# Fitting a helical minibinder to regulator of ribonuclease activity A

The target is regulator of ribonuclease activity A, a bacterial protein known for inhibiting RNase E.

Target sequence: MEYNTSELCDMYLDVVDVVEPMFSNYGGCSSFGGSISTIKCFEDNGLITDVLQEDGQGKVLLVDGGGSLRRALIDGTIAELAVSNNWEGIIVYGSVRDVDALEELDIGIQALASIPVGADGNSVGEVDIPVNFGGVTFLPGDHIYADNTGIILSPEPLDIE

Starting binder, 72 residues: DSKSEKRRRFRRALRRFLKRLKKRIKKAMELMRRAKRKGNRSAESTAREILAHLIRRFKKFARLLRELLRQQ

The site lies mostly on loops, where the target's nonpolar V15, I129, P130, L139 and P155 sit among its acidic D14, D142, E156 and D159. The binder meets it with two helices. Every structure and outcome here comes from computation, and no affinity has been measured. Each variant is built on the running best and compared with it.

## 1. R9L and R24H

On helix 1, the binder's R9 forms a salt bridge with target E161. Its R24 pairs with target D142 and E156 and hydrogen-bonds to the backbone of P140 and P155. Does the binder bind better with R9L and R24H?

No, it is predicted to bind far worse. No reliable complex emerges, perhaps because two positive charges facing an acidic surface disappear together.

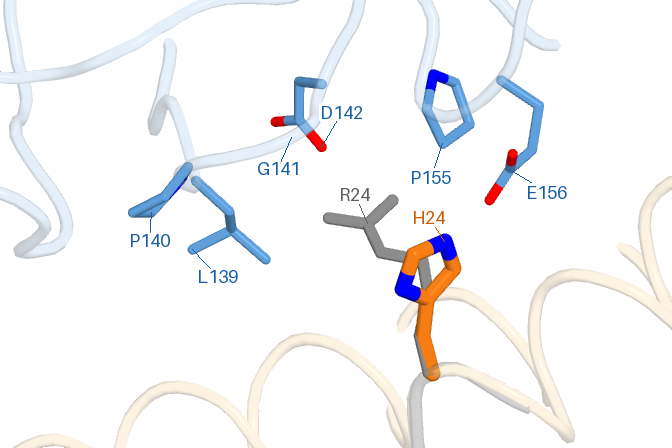
R24H (old side chain gray, new orange) is overlaid on the earlier pose near target D142, P155 and E156 (blue). Throughout, dashed lines are the polar contacts of just the one model drawn; the description keeps to bonds found in a majority of the models.

## 2. F10L, F17Q and R24L

Also on helix 1, F10 rests against target D14 and V15, F17 covers target V15, P155 and E156, and R24 holds its salt bridges. If the running best acquires F10L, F17Q and R24L, which way would binding move?

Sharply downward, the prediction says, and the binder's placement becomes uncertain. Losing both aromatic rings along with a charge plausibly leaves this helix little grip.

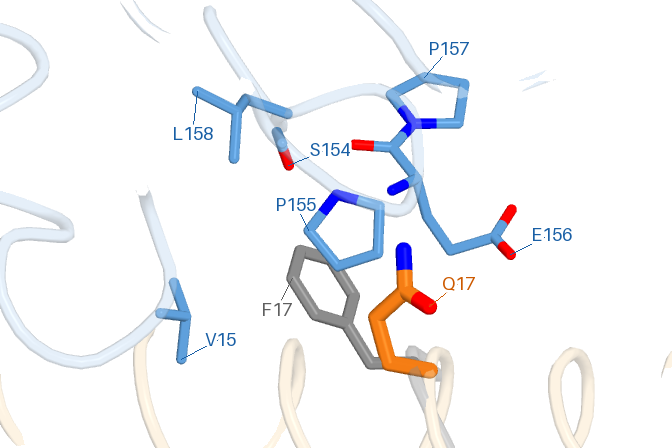
F17Q is overlaid on the earlier pose beside target V15, P155 and E156.

## 3. F17W and T46I

We return to the binder's F17 and add helix 2's T46, which touches target I129. Are F17W and T46I harmful or helpful?

Helpful, by prediction, and both enter the running best. W17 keeps target V15 and E156, reaches Y12 and L158, and hydrogen-bonds to the backbone of P157, a residue the binder's R20 now also touches. I46 stays against target I129. The broader ring and the more hydrophobic neighbor for I129 could each contribute.

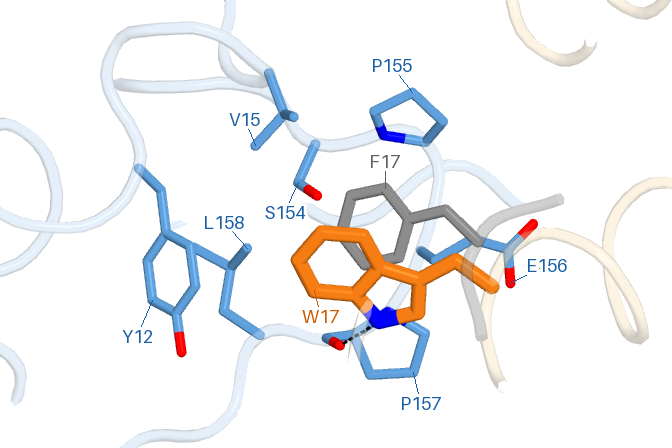
F17W is shown with target Y12, V15, E156, P157 and L158.

## 4. R9M, W17H and E49L

The binder's R9 now hydrogen-bonds to the backbone of target E161, W17 has its new contacts, and helix 2's E49 lies against target P130. Do R9M, W17H and E49L improve binding?

No, predicted binding is far weaker, with no dependable docking. Histidine offers less surface than tryptophan and methionine lacks arginine's hydrogen-bond donors, but neither can be singled out.

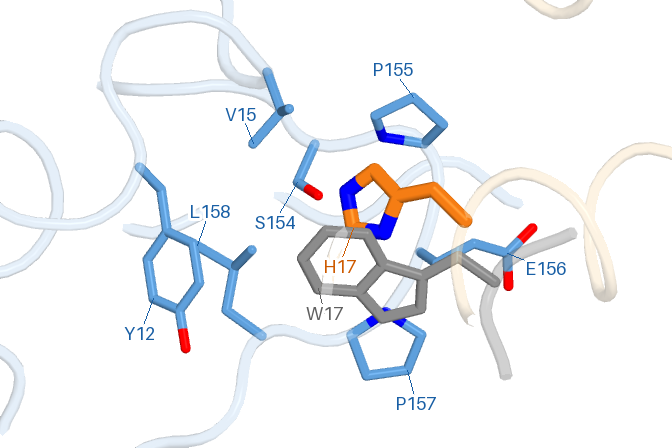
W17H appears with target Y12, V15, E156 and L158.

## 5. K6R, R24N and E49K

The binder's K6, early in helix 1, has no lasting partner. R24 still pairs with target D142 and E156, and E49 touches target P130. Where would K6R, R24N and E49K take binding?

A long way down, according to the model, which cannot settle on an arrangement. Every variant replacing R24 so far has fallen, suggesting that its salt bridges matter here, though other substitutions always came along.

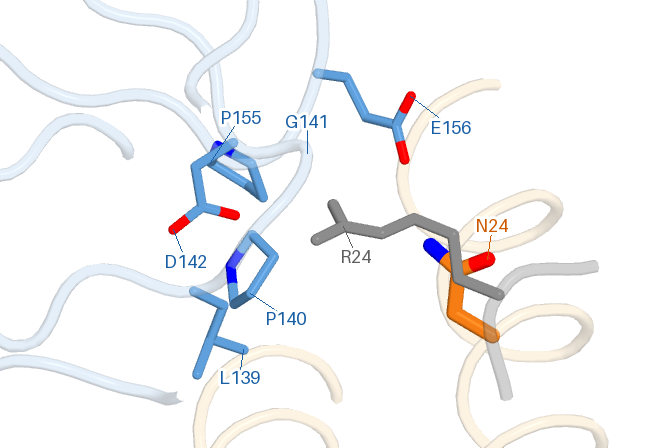
R24N is shown near target P140, D142, P155 and E156.

## 6. F10R and H53F

The binder's F10 now sits against target Y12 and V15, while helix 2's H53 lies on target T137 and L139. Do F10R and H53F hurt or help?

They hurt, in the prediction. R10 gains a salt bridge to target D14 and a hydrogen bond to the backbone of M11, and F53 keeps the histidine's partners. The polar bonds may not repay the lost aromatic packing, or phenylalanine may suit position 53 poorly.

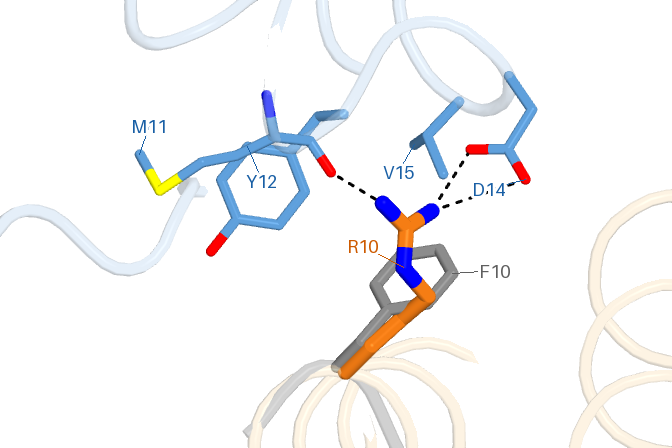
F10R is drawn with target M11, Y12, D14 and V15.

## 7. H53T, K60R and L64A

Along helix 2, H53 touches target T137 and L139, K60 hydrogen-bonds to the backbone of target D14, and L64 leans on that same aspartate. Is binding better with H53T, K60R and L64A?

Yes, it is predicted to be better, and all three are carried forward. T53 keeps the same partners, while A64 only grazes the target. R60 bonds to the backbone of target V15 and pairs with D17, and the binder's R57 gains a bond to the backbone of target T137. Helix 1 gives up its contacts with target P157 and R16's bridge to target D159, so a better seating of helix 2 may outweigh those losses.

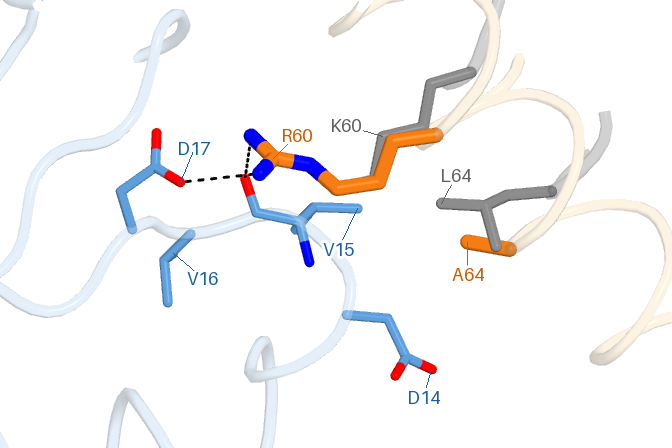
K60R and L64A are shown beside target D14, V15, V16 and D17.

## 8. R24Y, E49F and T53I

The binder's R24 now only brushes the target. E49 touches target P130 and hydrogen-bonds to N132, and T53 rests on target T137 and L139. Which way would binding move with R24Y, E49F and T53I?

Downward, the model expects. Y24 hardly reaches target E156, F49 covers P130 and T137 without the hydrogen bond, and I53 keeps threonine's partners. The binder's L54 loses target L139, and R57 loses its bond to target T137, hinting that added bulk displaces helix 2.

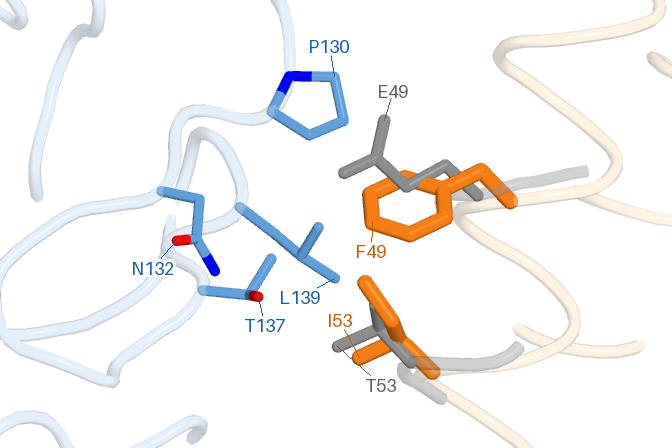
E49F and T53I appear with target P130, N132, T137 and L139.

## 9. R56H, R57V and F61H

On helix 2, R56 skims target T137. R57 bonds to that residue's backbone, lies across target L139 and P155, and pairs with D142. F61 covers target V15 and P155. Are R56H, R57V and F61H harmful or helpful?

Very harmful, by prediction, leaving no trustworthy complex. Valine cannot make arginine's polar bonds, and histidine is probably a poorer cover for a nonpolar patch.

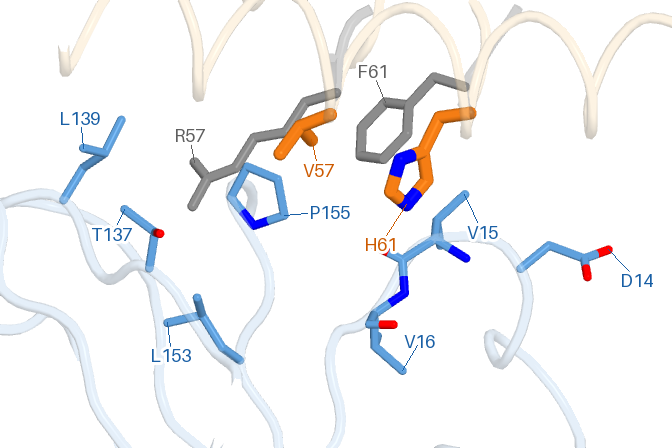
R57V and F61H are overlaid on the earlier pose near target V15, T137, L139 and P155.

## 10. I46L, I50Y and R60H

The binder's I46 touches target I129 and P130, its I50 touches target P130 and L139, and R60 engages target V15 and D17. Does it bind better with I46L, I50Y and R60H?

No, far worse in the model. L46 and Y50 keep their predecessors' partners, but H60 finds no stable contact. Histidine may lack the reach, and tyrosine may be too bulky despite touching the same residues.

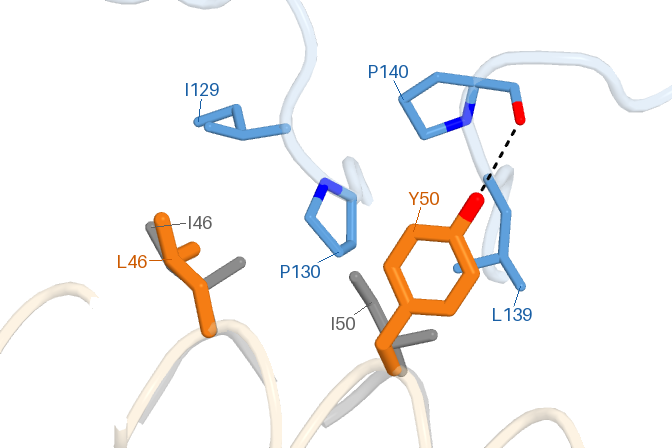
I50Y and I46L are shown against target I129, P130 and L139.

## 11. R20K, E49T and E67K

Helix 1's R20 forms a salt bridge with target E156. On helix 2, E49 contacts target P130 and N132, while E67 has no regular partner. If the running best acquires R20K, E49T and E67K, where does binding go?

Upward, as predicted, and this becomes the running best. K20 preserves the bridge, T49 keeps target P130 without N132, and K67 pairs with target D14, although W17 slips off target Y12. Removing two negative charges near an acidic target is a plausible benefit, alongside the new bridge.

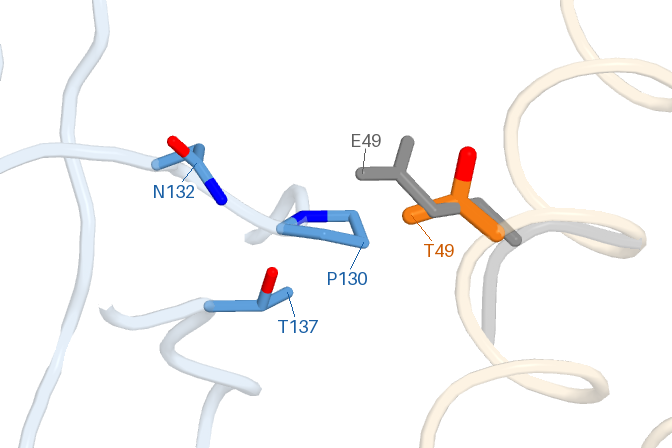
E49T is drawn with target P130, N132 and T137.

## 12. R9K, F10A and L68V

The binder's R9 now pairs with target D159, F10 lies on target Y12 and V15, and L68, late in helix 2, has no consistent contact. Do R9K, F10A and L68V harm or help?

They harm predicted binding. K9 scarcely meets target D159, and neither A10 nor V68 engages the target. W17 regains target Y12, but R60 loosens from target V15 and V16. Removing the ring may leave V15 poorly covered.

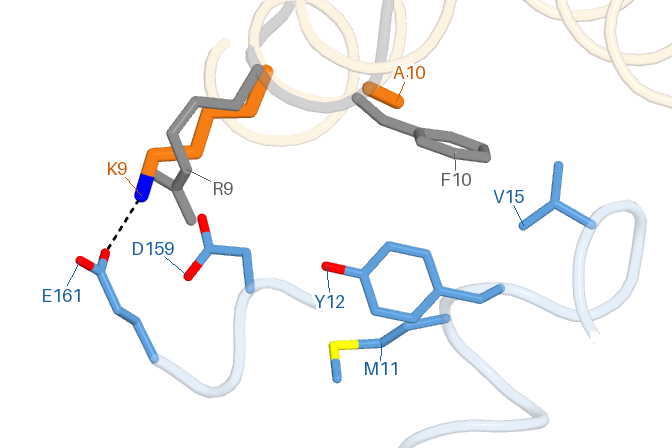
F10A and R9K appear with target Y12, V15 and D159.

## 13. F10L, T53V and R57E

With F10 on target Y12 and V15, T53 on target L139, and R57 paired with target D142, do F10L, T53V and R57E improve binding?

No, the predicted loss is large, and no convincing docking remains. The charge reversal is the likeliest cause, since glutamate should repel D142, though the other substitutions may contribute.

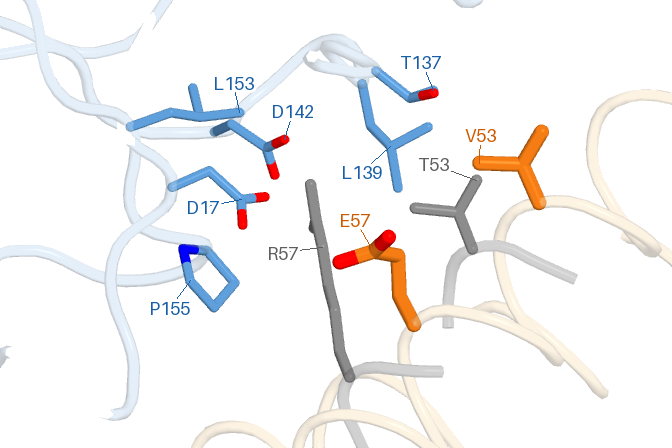
R57E and T53V are shown near target T137, L139, D142 and P155.

## 14. L14D, I46N and R57K

Helix 1's L14 just grazes target V15, I46 rests on target I129 and P130, and R57 spans target T137, L139, D142 and P155. Which way would L14D, I46N and R57K move binding?

Steeply downward, the model says. The binder's new aspartate has no stable partner, and N46 keeps isoleucine's neighbors. K57 pairs with target D17 and D142 and touches P155, but loses T137 and L139. Helix 1 gains some packing, while K20 loses its salt bridge. Putting polar groups beside nonpolar target residues may be costly, as may losing arginine's backbone bond.

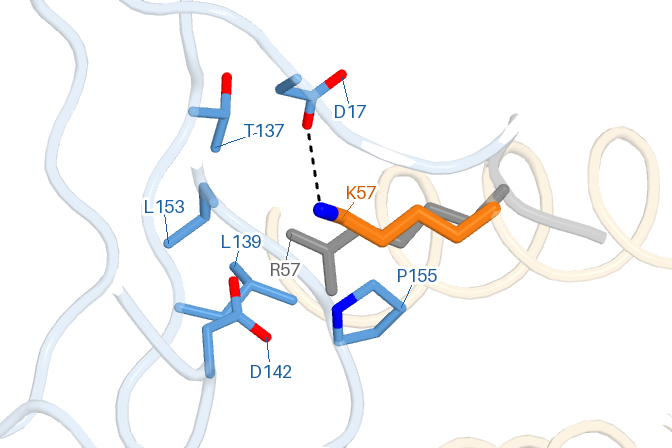
R57K is drawn with target D17, T137, L139, D142 and P155.

## 15. K6A, I46V and R60M

The binder's K6 now touches target M11, and I46 touches target I129 and P130. R60 lies along target D14 and V15, bonds to the backbone of L13, D14 and V16, and pairs with D17. Are K6A, I46V and R60M harmful or helpful?

Neither: predicted binding is about the same, so the running best stands. A6 loses contact, V46 keeps only target P130, and M60 retains the packing without the polar bonds. The binder's R56 takes over target D17, which may compensate.

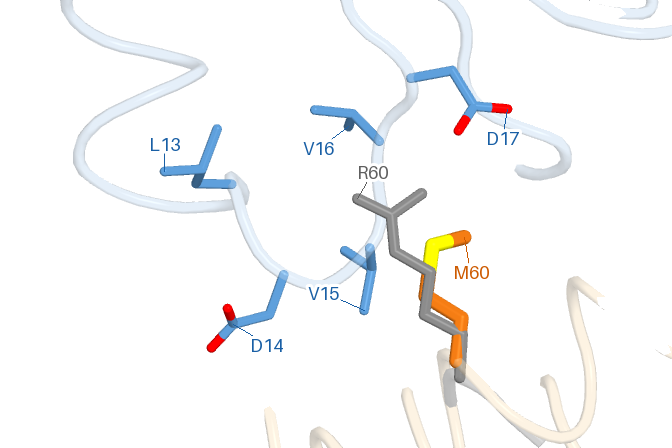
R60M is shown along target L13, D14, V15, V16 and D17.

## 16. S42A, I50V and R57N

On helix 2, S42 brushes target E126, I50 sits on target P130 and L139, and R57 keeps its bonds to target T137 and D142. Is binding better with S42A, I50V and R57N?

No, it is predicted to be worse. A42 loses touch, V50 keeps isoleucine's partners, and N57 retains only target P155. R56 again pairs with target D17, but this probably cannot replace the bonds lost at position 57.

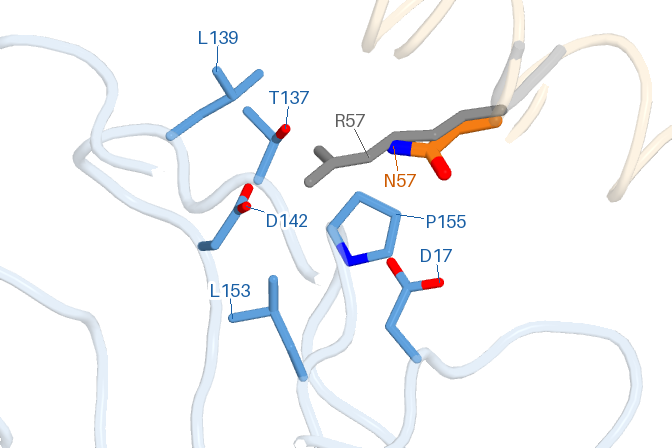
R57N appears with target T137, L139, D142 and P155.

## 17. W17T, R24I and F61W

The binder's W17 now rests on target E156, R24 skims target L139 and P155, and F61 covers target V15 and P155. Where would W17T, R24I and F61W send binding?

Downward, by prediction. T17 still touches target E156, I24 has no steady partner, and W61 keeps its packing and adds a bond to the backbone of target V15. Elsewhere F10 loses target V15, I46 loses target I129, and R60 loses its bond to target V16. The larger ring at 61 or the smaller residue at 17 may shift the binder's seating.

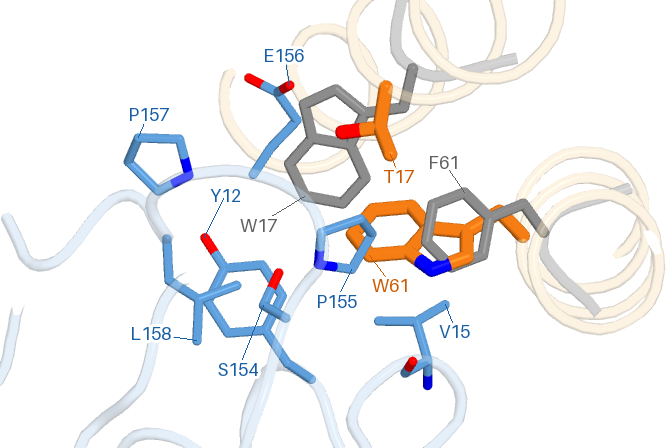
F61W and W17T are shown with target V15, P155 and E156.

## What this target wants

The overall best is variant 11, carrying F17W, R20K, T46I, E49T, H53T, K60R, L64A and E67K. It is predicted to bind far better than the start, with a confidently modelled interface.

Final binder: DSKSEKRRRFRRALRRWLKKLKKRIKKAMELMRRAKRKGNRSAESIARTILATLIRRFKRFARALRKLLRQQ

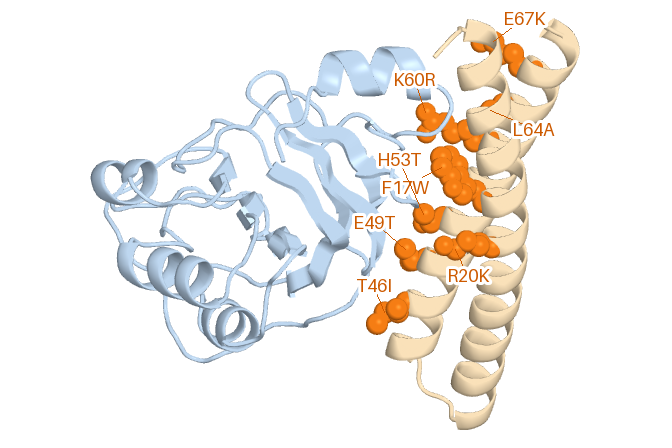
The final complex shows the target in pale blue, the binder in pale orange and the changed side chains as orange spheres.

Because substitutions came in groups, preferences at single positions are inferences. The predictions favor nonpolar cover for the target's I129, P130 and L139 from binder positions 46, 50 and 54, with compact threonines at 49 and 53. They also favor aromatic rings: F10 and F61 around target V15, and W17 against target E156.

Around that packing, they favor positive charges facing the target's acids: R9 for D159, K20 for E156 and K67 for D14. The binder's R57 looks especially valuable, combining packing, a backbone bond and a salt bridge to target D142, and every variant replacing it fared worse. Position 60 seems to want a long side chain, with arginine retained and methionine tolerated when R56 pairs with target D17.

The predictions argue against stripping the aromatic rings, crowding positions 49, 50 and 53, replacing R57, or adding negative charge that faces this acidic site.